The starting design is a helical minibinder of 92 residues, modelled against a bacterial enzyme, D-glycero-beta-D-manno-heptose 1-phosphate adenylyltransferase. All structures and binding effects here are computed, not measured, and may be mistaken.

Target sequence: MLSLLKSKLIILPQLLSIVQERKIKGEKLVFTNGCFDVIHVGHLRYLEKAKKLGDFLVIGMNSDSSVRALKGKGRPFVPEMERAEILSALVFVDYIVIFSEMRPDNLIEHLKPDFHVKGGDYRKDDLPESALVEKYGGRVIILEHIPGKSTTCMAEEICRKFK

Starting binder: SSSSSSSEEQEDRFLELLMRFYRLKDEADDYIPGDDEEANKEAKRIIQEFYDAAVEFYKAGKGGNSEARERQLDRMEKALDKLEELVEEHAP

In silico complex, binder last:
Amino acid sequence: MLSLLKSKLIILPQLLSIVQERKIKGEKLVFTNGCFDVIHVGHLRYLEKAKKLGDFLVIGMNSDSSVRALKGKGRPFVPEMERAEILSALVFVDYIVIFSEMRPDNLIEHLKPDFHVKGGDYRKDDLPESALVEKYGGRVIILEHIPGKSTTCMAEEICRKFK
Amino acid sequence: SSSSSSSEEQEDRFLELLMRFYRLKDEADDYIPGDDEEANKEAKRIIQEFYDAAVEFYKAGKGGNSEARERQLDRMEKALDKLEELVEEHAP
């Protein structure tokens, strides 16, 4: 799997060059962000739907420190390079950039994705980044979750079964 | 390419440096206090050195310039050595 990680893990400056070239060709950038801690089928279906909105999918993945800030000291369950390598194995993921901020605003400002995708019961007006995305003419797309599929739910079930 | 083993070794080294970079950058963002202006300015300068070298590595690869690639890998590693030193000064 390191061969896939080599082709997908990227720093922001090189990614910006790629995005510019592909946008000039008329391609649509899809961006989503998240922790992606302990991948499950909900992630897979979500990412497949996200990829289908455009031509290439970039994942903004939270660093270990930003996951700890968001989710608390017991998270992430999986270290960031392992999370990145797992994501890289998914055919619908094109690029992975890691960020240490709690919010993806800096990545969005630079990348200017055509589609910014979030899952769950978020409303567009409730997302802090919605105004940023709409300002440059992008679109926020909310995709439905698969009920009962979350990293937290999986962790709780595992703990219950092994007690 | 005619030097696939050498080119593959450079690409493997590039990935290792990139993985090291993300780890050290995350540690820098975590350990360096936000109000330590000098340390944060130094970290940003070092990170920019790494970025510049990594971009030049990509460009050298397009031209098939193995010697230039090697120089950029060395630049990347030197930047990471500086970043690691800075991070260690602030490690808990």

The binder's first helix makes most of the contact. Its Leu15, Leu18, Met19, Phe21 and Tyr22 cover a largely hydrophobic target surface that includes Leu5, Leu9, Ile11, Met81 and Ile98. Further along, binder Asp26, Asp29 and Asp30 meet a polar patch of target Ser63, Ser65, Arg68 and Ser100. The second helix sets Tyr51 against target Ile11 and Pro13, and Tyr58 against target Gln14.

Q: What do the binder edits Leu15→Phe, Asp29→Tyr and Tyr51→Glu do?

A: Predicted binding is improved, and this mutant becomes the baseline. Phe15 stays on target Leu5 and Lys6 but leaves Leu2. Tyr29 rests on target Ser100 without the old hydrogen bond, which binder Asp26 now supplies, and Glu51 keeps the tyrosine's partners. The new rings may cover the surface better, though no edit can be credited alone.

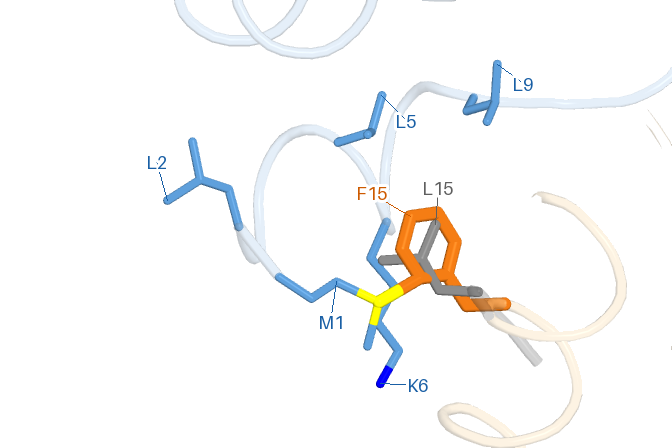
Leu15→Phe near target Leu2, Leu5, Lys6 and Leu9, with the old side chain gray, the new one orange and target residues blue. In every panel, a dashed line is a polar contact in that particular model; only those that persist from model to model count as bonds in the text.

Q: How about Phe15→Leu, Tyr29→Met and Glu51→Gln?

A: This is a predicted loss, so the baseline stays. Leu15 regains target Leu2, while Met29 and Gln51 touch the same residues as their predecessors. The contacts do not explain the drop, although it fits a preference for rings at binder positions 15 and 29.

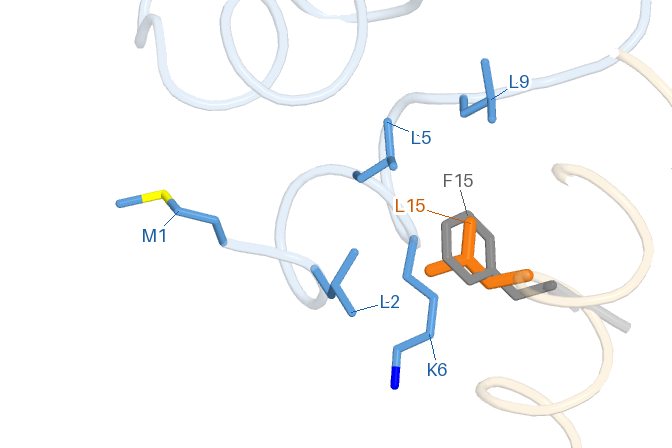
Phe15→Leu beside target Leu2, Leu5, Lys6 and Leu9.

Q: What happens with Phe14→Ala, Lys25→Thr and Tyr58→Phe?

A: The set is predicted to be advantageous and is carried forward. Without its hydroxyl, the ring at 58 keeps target Gln14 and adds Ile18, plausibly a better neighbour for a nonpolar side chain. Ala14 gives up a glancing contact with target Gln14, and Thr25 grazes target Ser100 where lysine grazed Ile98. Binder Tyr22 also gains packing against target Ile10.

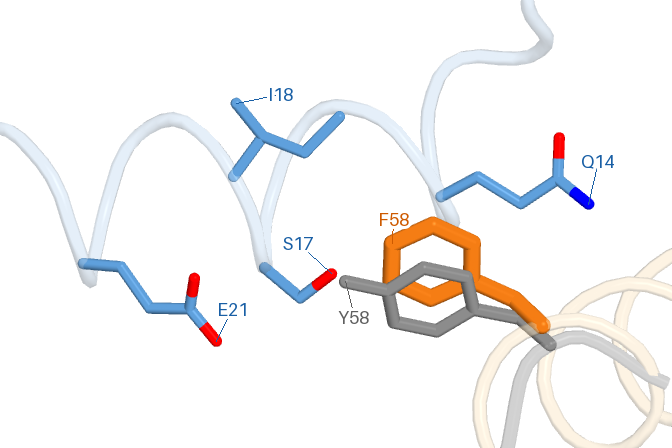
Tyr58→Phe with target Gln14, Ser17, Ile18 and Glu21.

Q: And Leu18→Arg, Asp26→Ser and Ala54→Gly?

A: Predicted binding is reduced, and the mutant is dropped. Arg18 trades packing on target Leu9 for backbone hydrogen bonds and contact with target Ile10 and Ile11. Ser26 bonds to target Ser65 and Glu80 but loses aspartate's bonds to Ser63 and Ser100. Gly54 keeps the backbone bond to target Gln14, though glycine tends to weaken helices. Either smaller residue could account for the loss.

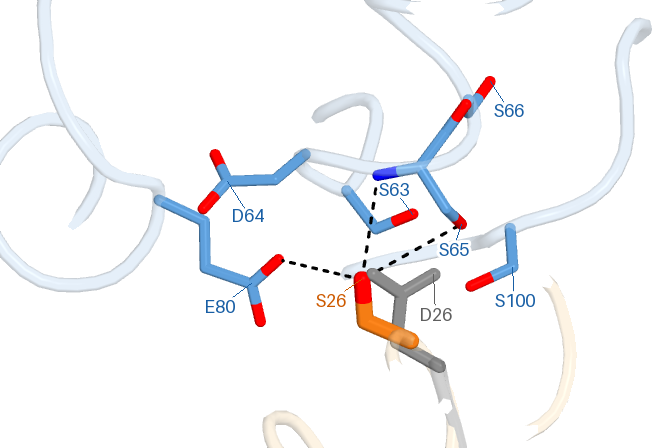
Asp26→Ser among target Ser63, Ser65, Glu80 and Ser100.

Q: What if Leu18→Arg comes with Val55→Leu, Phe57→Asp and Glu85→Ala?

A: The result is a predicted gain, and all four edits join the baseline. Where leucine only touched target Leu9, Arg18 hydrogen-bonds to the backbone of target Lys6 and Leu9 and lies along Ile10 and Ile11. Arginine suits such a site, with a hydrocarbon stem for packing and a tip that donates hydrogen bonds.

Leu55 stays on target Pro13, binder Phe50 and Ala54 pick up target Ile11, and positions 57 and 85 have no lasting target contact before or after. Since Arg18 also featured in the previous mutant, the accompanying edits evidently matter.

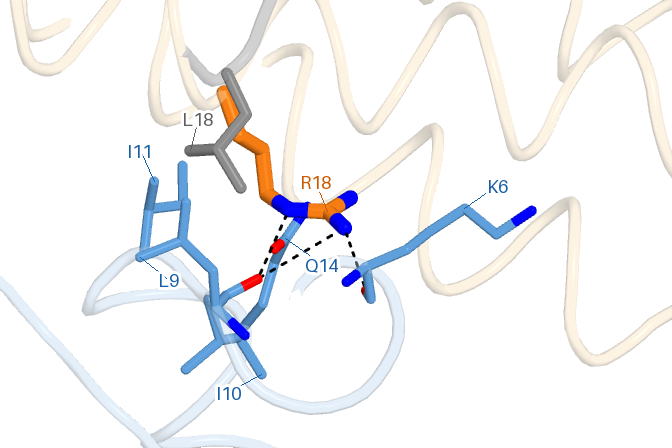
Leu18→Arg alongside target Lys6, Leu9, Ile10 and Ile11.

Q: How do Asp26→His, Tyr29→Thr and Phe58→Ser fare?

A: They are predicted to be very damaging and are not kept. His26 touches target Asp64 and Ser65 and holds the bond to the Ser65 backbone, but loses those to the serine side chains. Thr29 shifts from target Ser100 and Glu101 to Ser65. Ser58 bonds to target Gln14, probably a poor exchange for a ring spanning Gln14, Ser17 and Ile18.

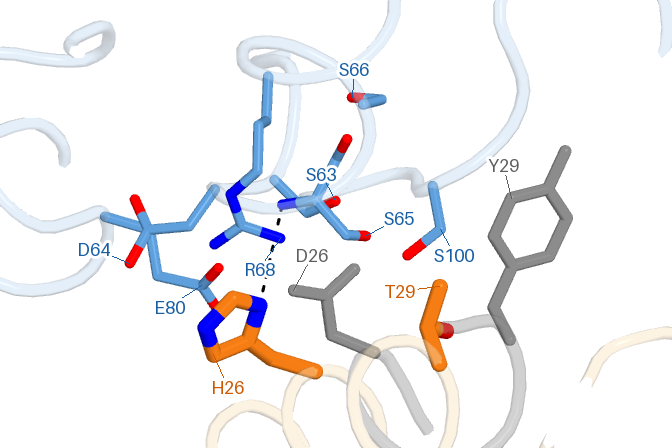
Asp26→His and Tyr29→Thr near target Ser63, Asp64, Ser65 and Ser100.

Q: What follows from Arg18→Ile, Tyr22→Val and Asp26→Asn?

A: Predicted binding is sharply reduced, and the baseline stands. Ile18 touches target Leu9 and Ile11 but cannot make arginine's hydrogen bonds. Val22 reaches target Glu80, Met81 and Ile98, losing tyrosine's packing across Leu9 to Ile11 and its bonds to the Ile10 and Ile98 backbone. Asn26 bonds to target Glu80 but releases Ser100 and the Ser65 backbone. The lost backbone bonds are one likely cost.

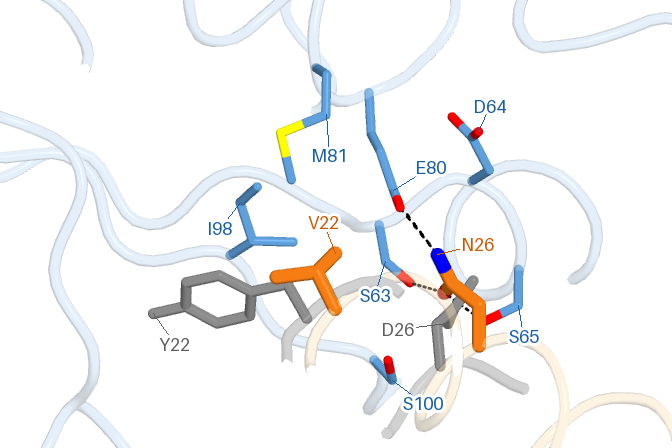
Asp26→Asn and Tyr22→Val with target Ser63, Ser65, Glu80, Met81 and Ile98.

Q: What about Met19→Val, Tyr22→Gln, Glu51→Met and Lys62→Tyr?

A: A large predicted loss rules this mutant out. Gln22 bonds to target Glu80 and touches Ile98, but lacks tyrosine's broad packing and backbone bonds. Tyr62 forfeits lysine's salt bridge to target Glu21. Val19 and Met51 keep their respective target partners, Met81 and Pro13, so suspicion falls mainly on positions 22 and 62.

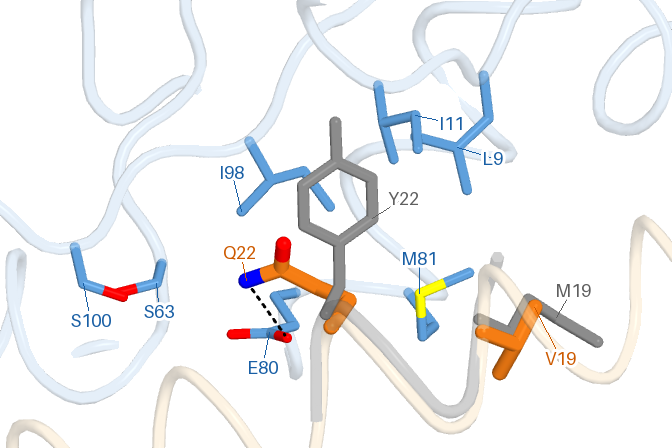
Tyr22→Gln and Met19→Val near target Leu9, Ile11, Glu80, Met81 and Ile98.

Q: What is the effect of Phe15→Gln, Tyr22→Met and Asp26→Val?

A: The edits are predicted to impair binding severely and are discarded. The mutant cannot be placed reliably on the target, so its contacts are unknown. In the baseline, Phe15 covers target Leu2, Leu5, Lys6 and Leu9, while Tyr22 and Asp26 supply hydrogen bonds that methionine and valine are unlikely to replace.

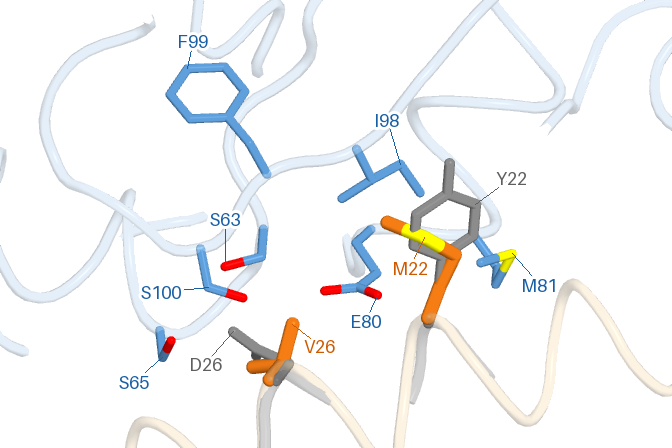
Tyr22→Met and Asp26→Val, laid onto the baseline pose, with target Ser63, Ser65, Met81 and Ile98.

Q: Where do Phe15→Asp, Glu51→Met, Leu55→Met and Phe58→Lys lead?

A: They lead to another large predicted loss, and none is retained. No dependable binding arrangement emerges. Positions 51 and 55 previously sat on target Pro13, but the likelier trouble is putting charges where phenylalanines met the target's leucines and Ile18.

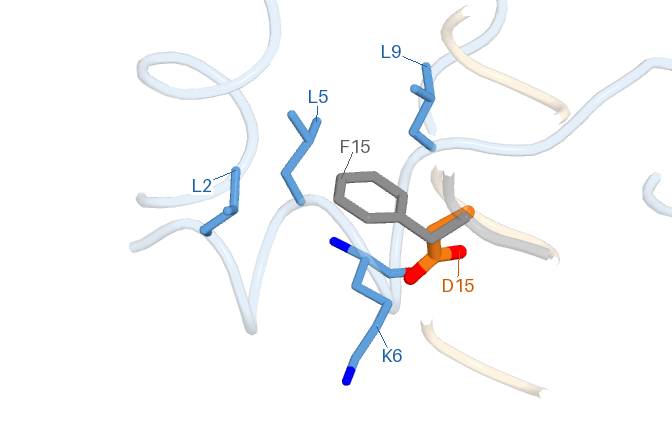
Phe15→Asp, overlaid on the baseline pose, beside target Leu2, Leu5, Lys6 and Leu9.

Q: How does a mutant with Glu11→Leu, Tyr29→Trp and Phe58→Thr compare?

A: Its predicted binding is reduced, leaving the baseline in place. Binder position 11 only brushes target Lys6 either way. Trp29 keeps target Ser100 and Glu101 and adds a bond to the Ser100 backbone. Thr58 bonds to target Gln14 but loses the ring's packing, as serine did, which may outweigh anything tryptophan adds.

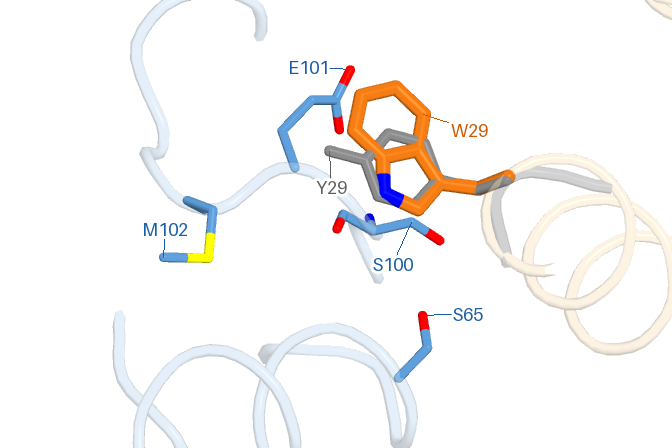
Tyr29→Trp near target Ser65, Ser100, Glu101 and Met102.

Q: What do Phe15→Tyr, Tyr29→Leu and Lys62→Arg bring?

A: They are predicted to be damaging and are set aside. Arg62 preserves the salt bridge to target Glu21, but Tyr15 loses target Leu2 and Leu29 loses target Glu101. Thinner packing along the first helix is a plausible cause.

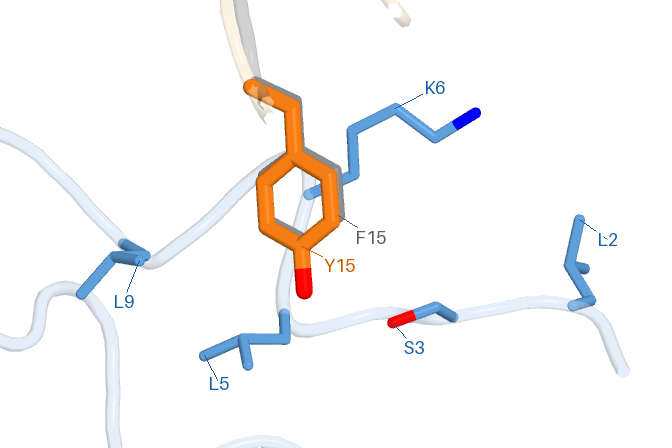
Phe15→Tyr with target Leu2, Leu5, Lys6 and Leu9.

Q: And Phe15→Gln, Thr25→Leu, Tyr29→Thr and Ala54→Leu?

A: Predicted binding is greatly reduced, so the baseline holds. With no trustworthy model of this complex, only the old contacts offer clues. Two packing rings disappear, and leucine may crowd the spot where Ala54 met target Ile11 and Gln14. Thr25 had little contact to lose.

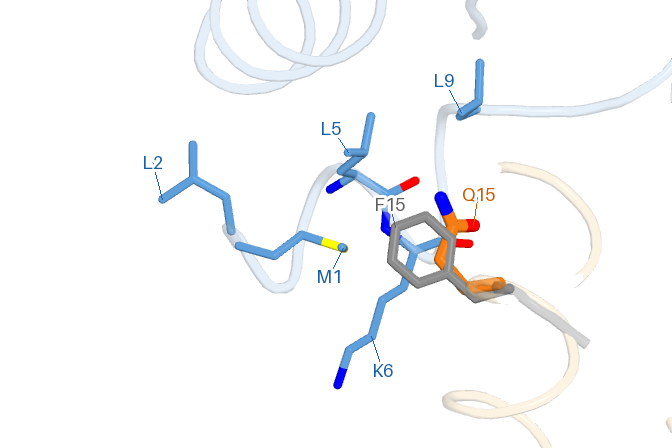
Phe15→Gln, placed on the baseline pose, near target Leu2, Leu5, Lys6 and Leu9.

Q: What comes of Arg18→Glu, Asp26→Tyr and Ala54→Tyr?

A: This mutant is predicted to impair binding heavily and is rejected. Its position on the target is uncertain. Glutamate cannot donate arginine's hydrogen bonds to the target backbone, and tyrosines may be too bulky both among the target's serines and beside its Ile11.

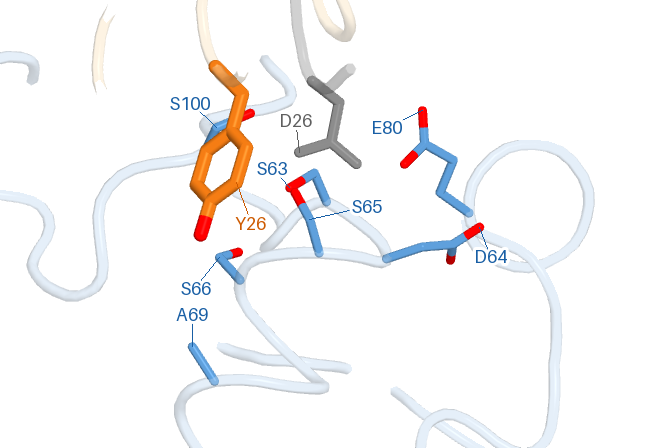
Asp26→Tyr, superimposed on the baseline pose, among target Ser63, Ser65, Glu80 and Ser100.

Q: What happens with Arg18→Leu, Asp30→Ala, Glu51→Leu and Phe58→Trp?

A: The predicted loss is large, and the edits are not adopted. Leu18 returns to target Leu9 without the backbone bonds, and Ala30 loses the salt bridge to target Arg68. Leu51 adds target Ile11, while Trp58 loses target Ser17. Binder Tyr22 also drops its bond to the target's Ile98 backbone. Extra hydrophobic bulk apparently fails to replace these polar links.

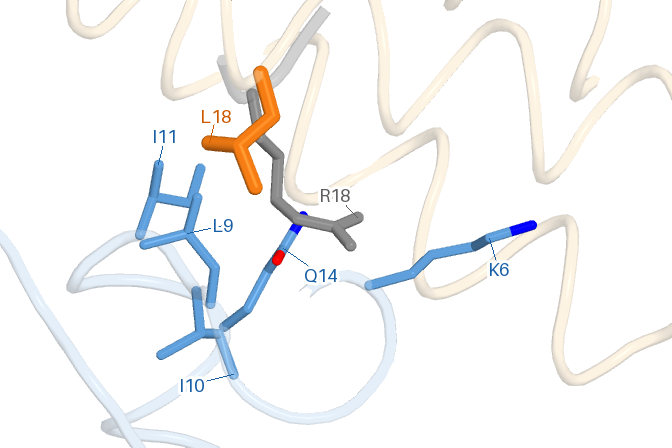
Arg18→Leu beside target Lys6, Leu9, Ile10 and Ile11.

The best design overall is the fifth mutant, with predicted binding greatly improved over the start. It carries Phe14→Ala, Leu15→Phe, Leu18→Arg, Lys25→Thr, Asp29→Tyr, Tyr51→Glu, Val55→Leu, Phe57→Asp, Tyr58→Phe and Glu85→Ala.

Final binder: SSSSSSSEEQEDRAFELRMRFYRLTDEAYDYIPGDDEEANKEAKRIIQEFEDAALEDFKAGKGGNSEARERQLDRMEKALDKLEALVEEHAP

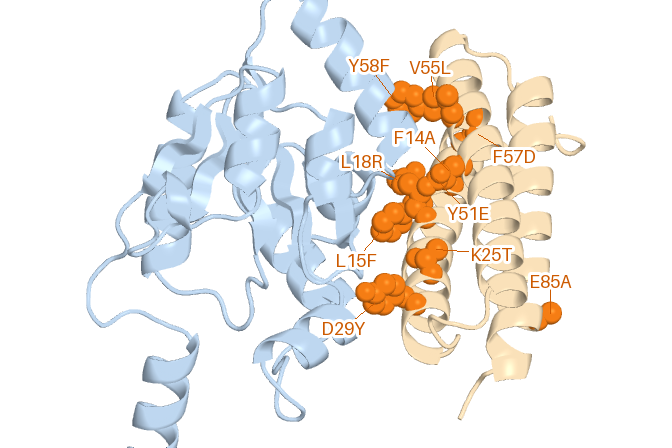
The whole final complex, with the target pale blue, the binder pale orange and side chains that differ from the start as orange spheres.

Because the edits came in groups, what this target wants at each position remains an inference. On the binder's first helix, the predictions favor Phe15 against the target's leucines, Arg18 reaching the backbone of target Lys6 and Leu9, and Tyr22 combining hydrophobic packing with backbone hydrogen bonds. At the polar end they favor a compact acceptor, Asp26, among the target's serines, despite the like charge of target Glu80 nearby, and the Tyr29 ring over target Ser100 and Glu101.

On the second helix, they favor a small Ala54 beside target Ile11 and a nonpolar Phe58 against target Ile18. Binder Asp12, Asp30 and Lys62 add salt bridges to target Lys6, Arg68 and Glu21, respectively. The predictions disfavor combinations that replace Tyr22 or Asp26, put polar side chains at 15 or 58, or add bulk at 54.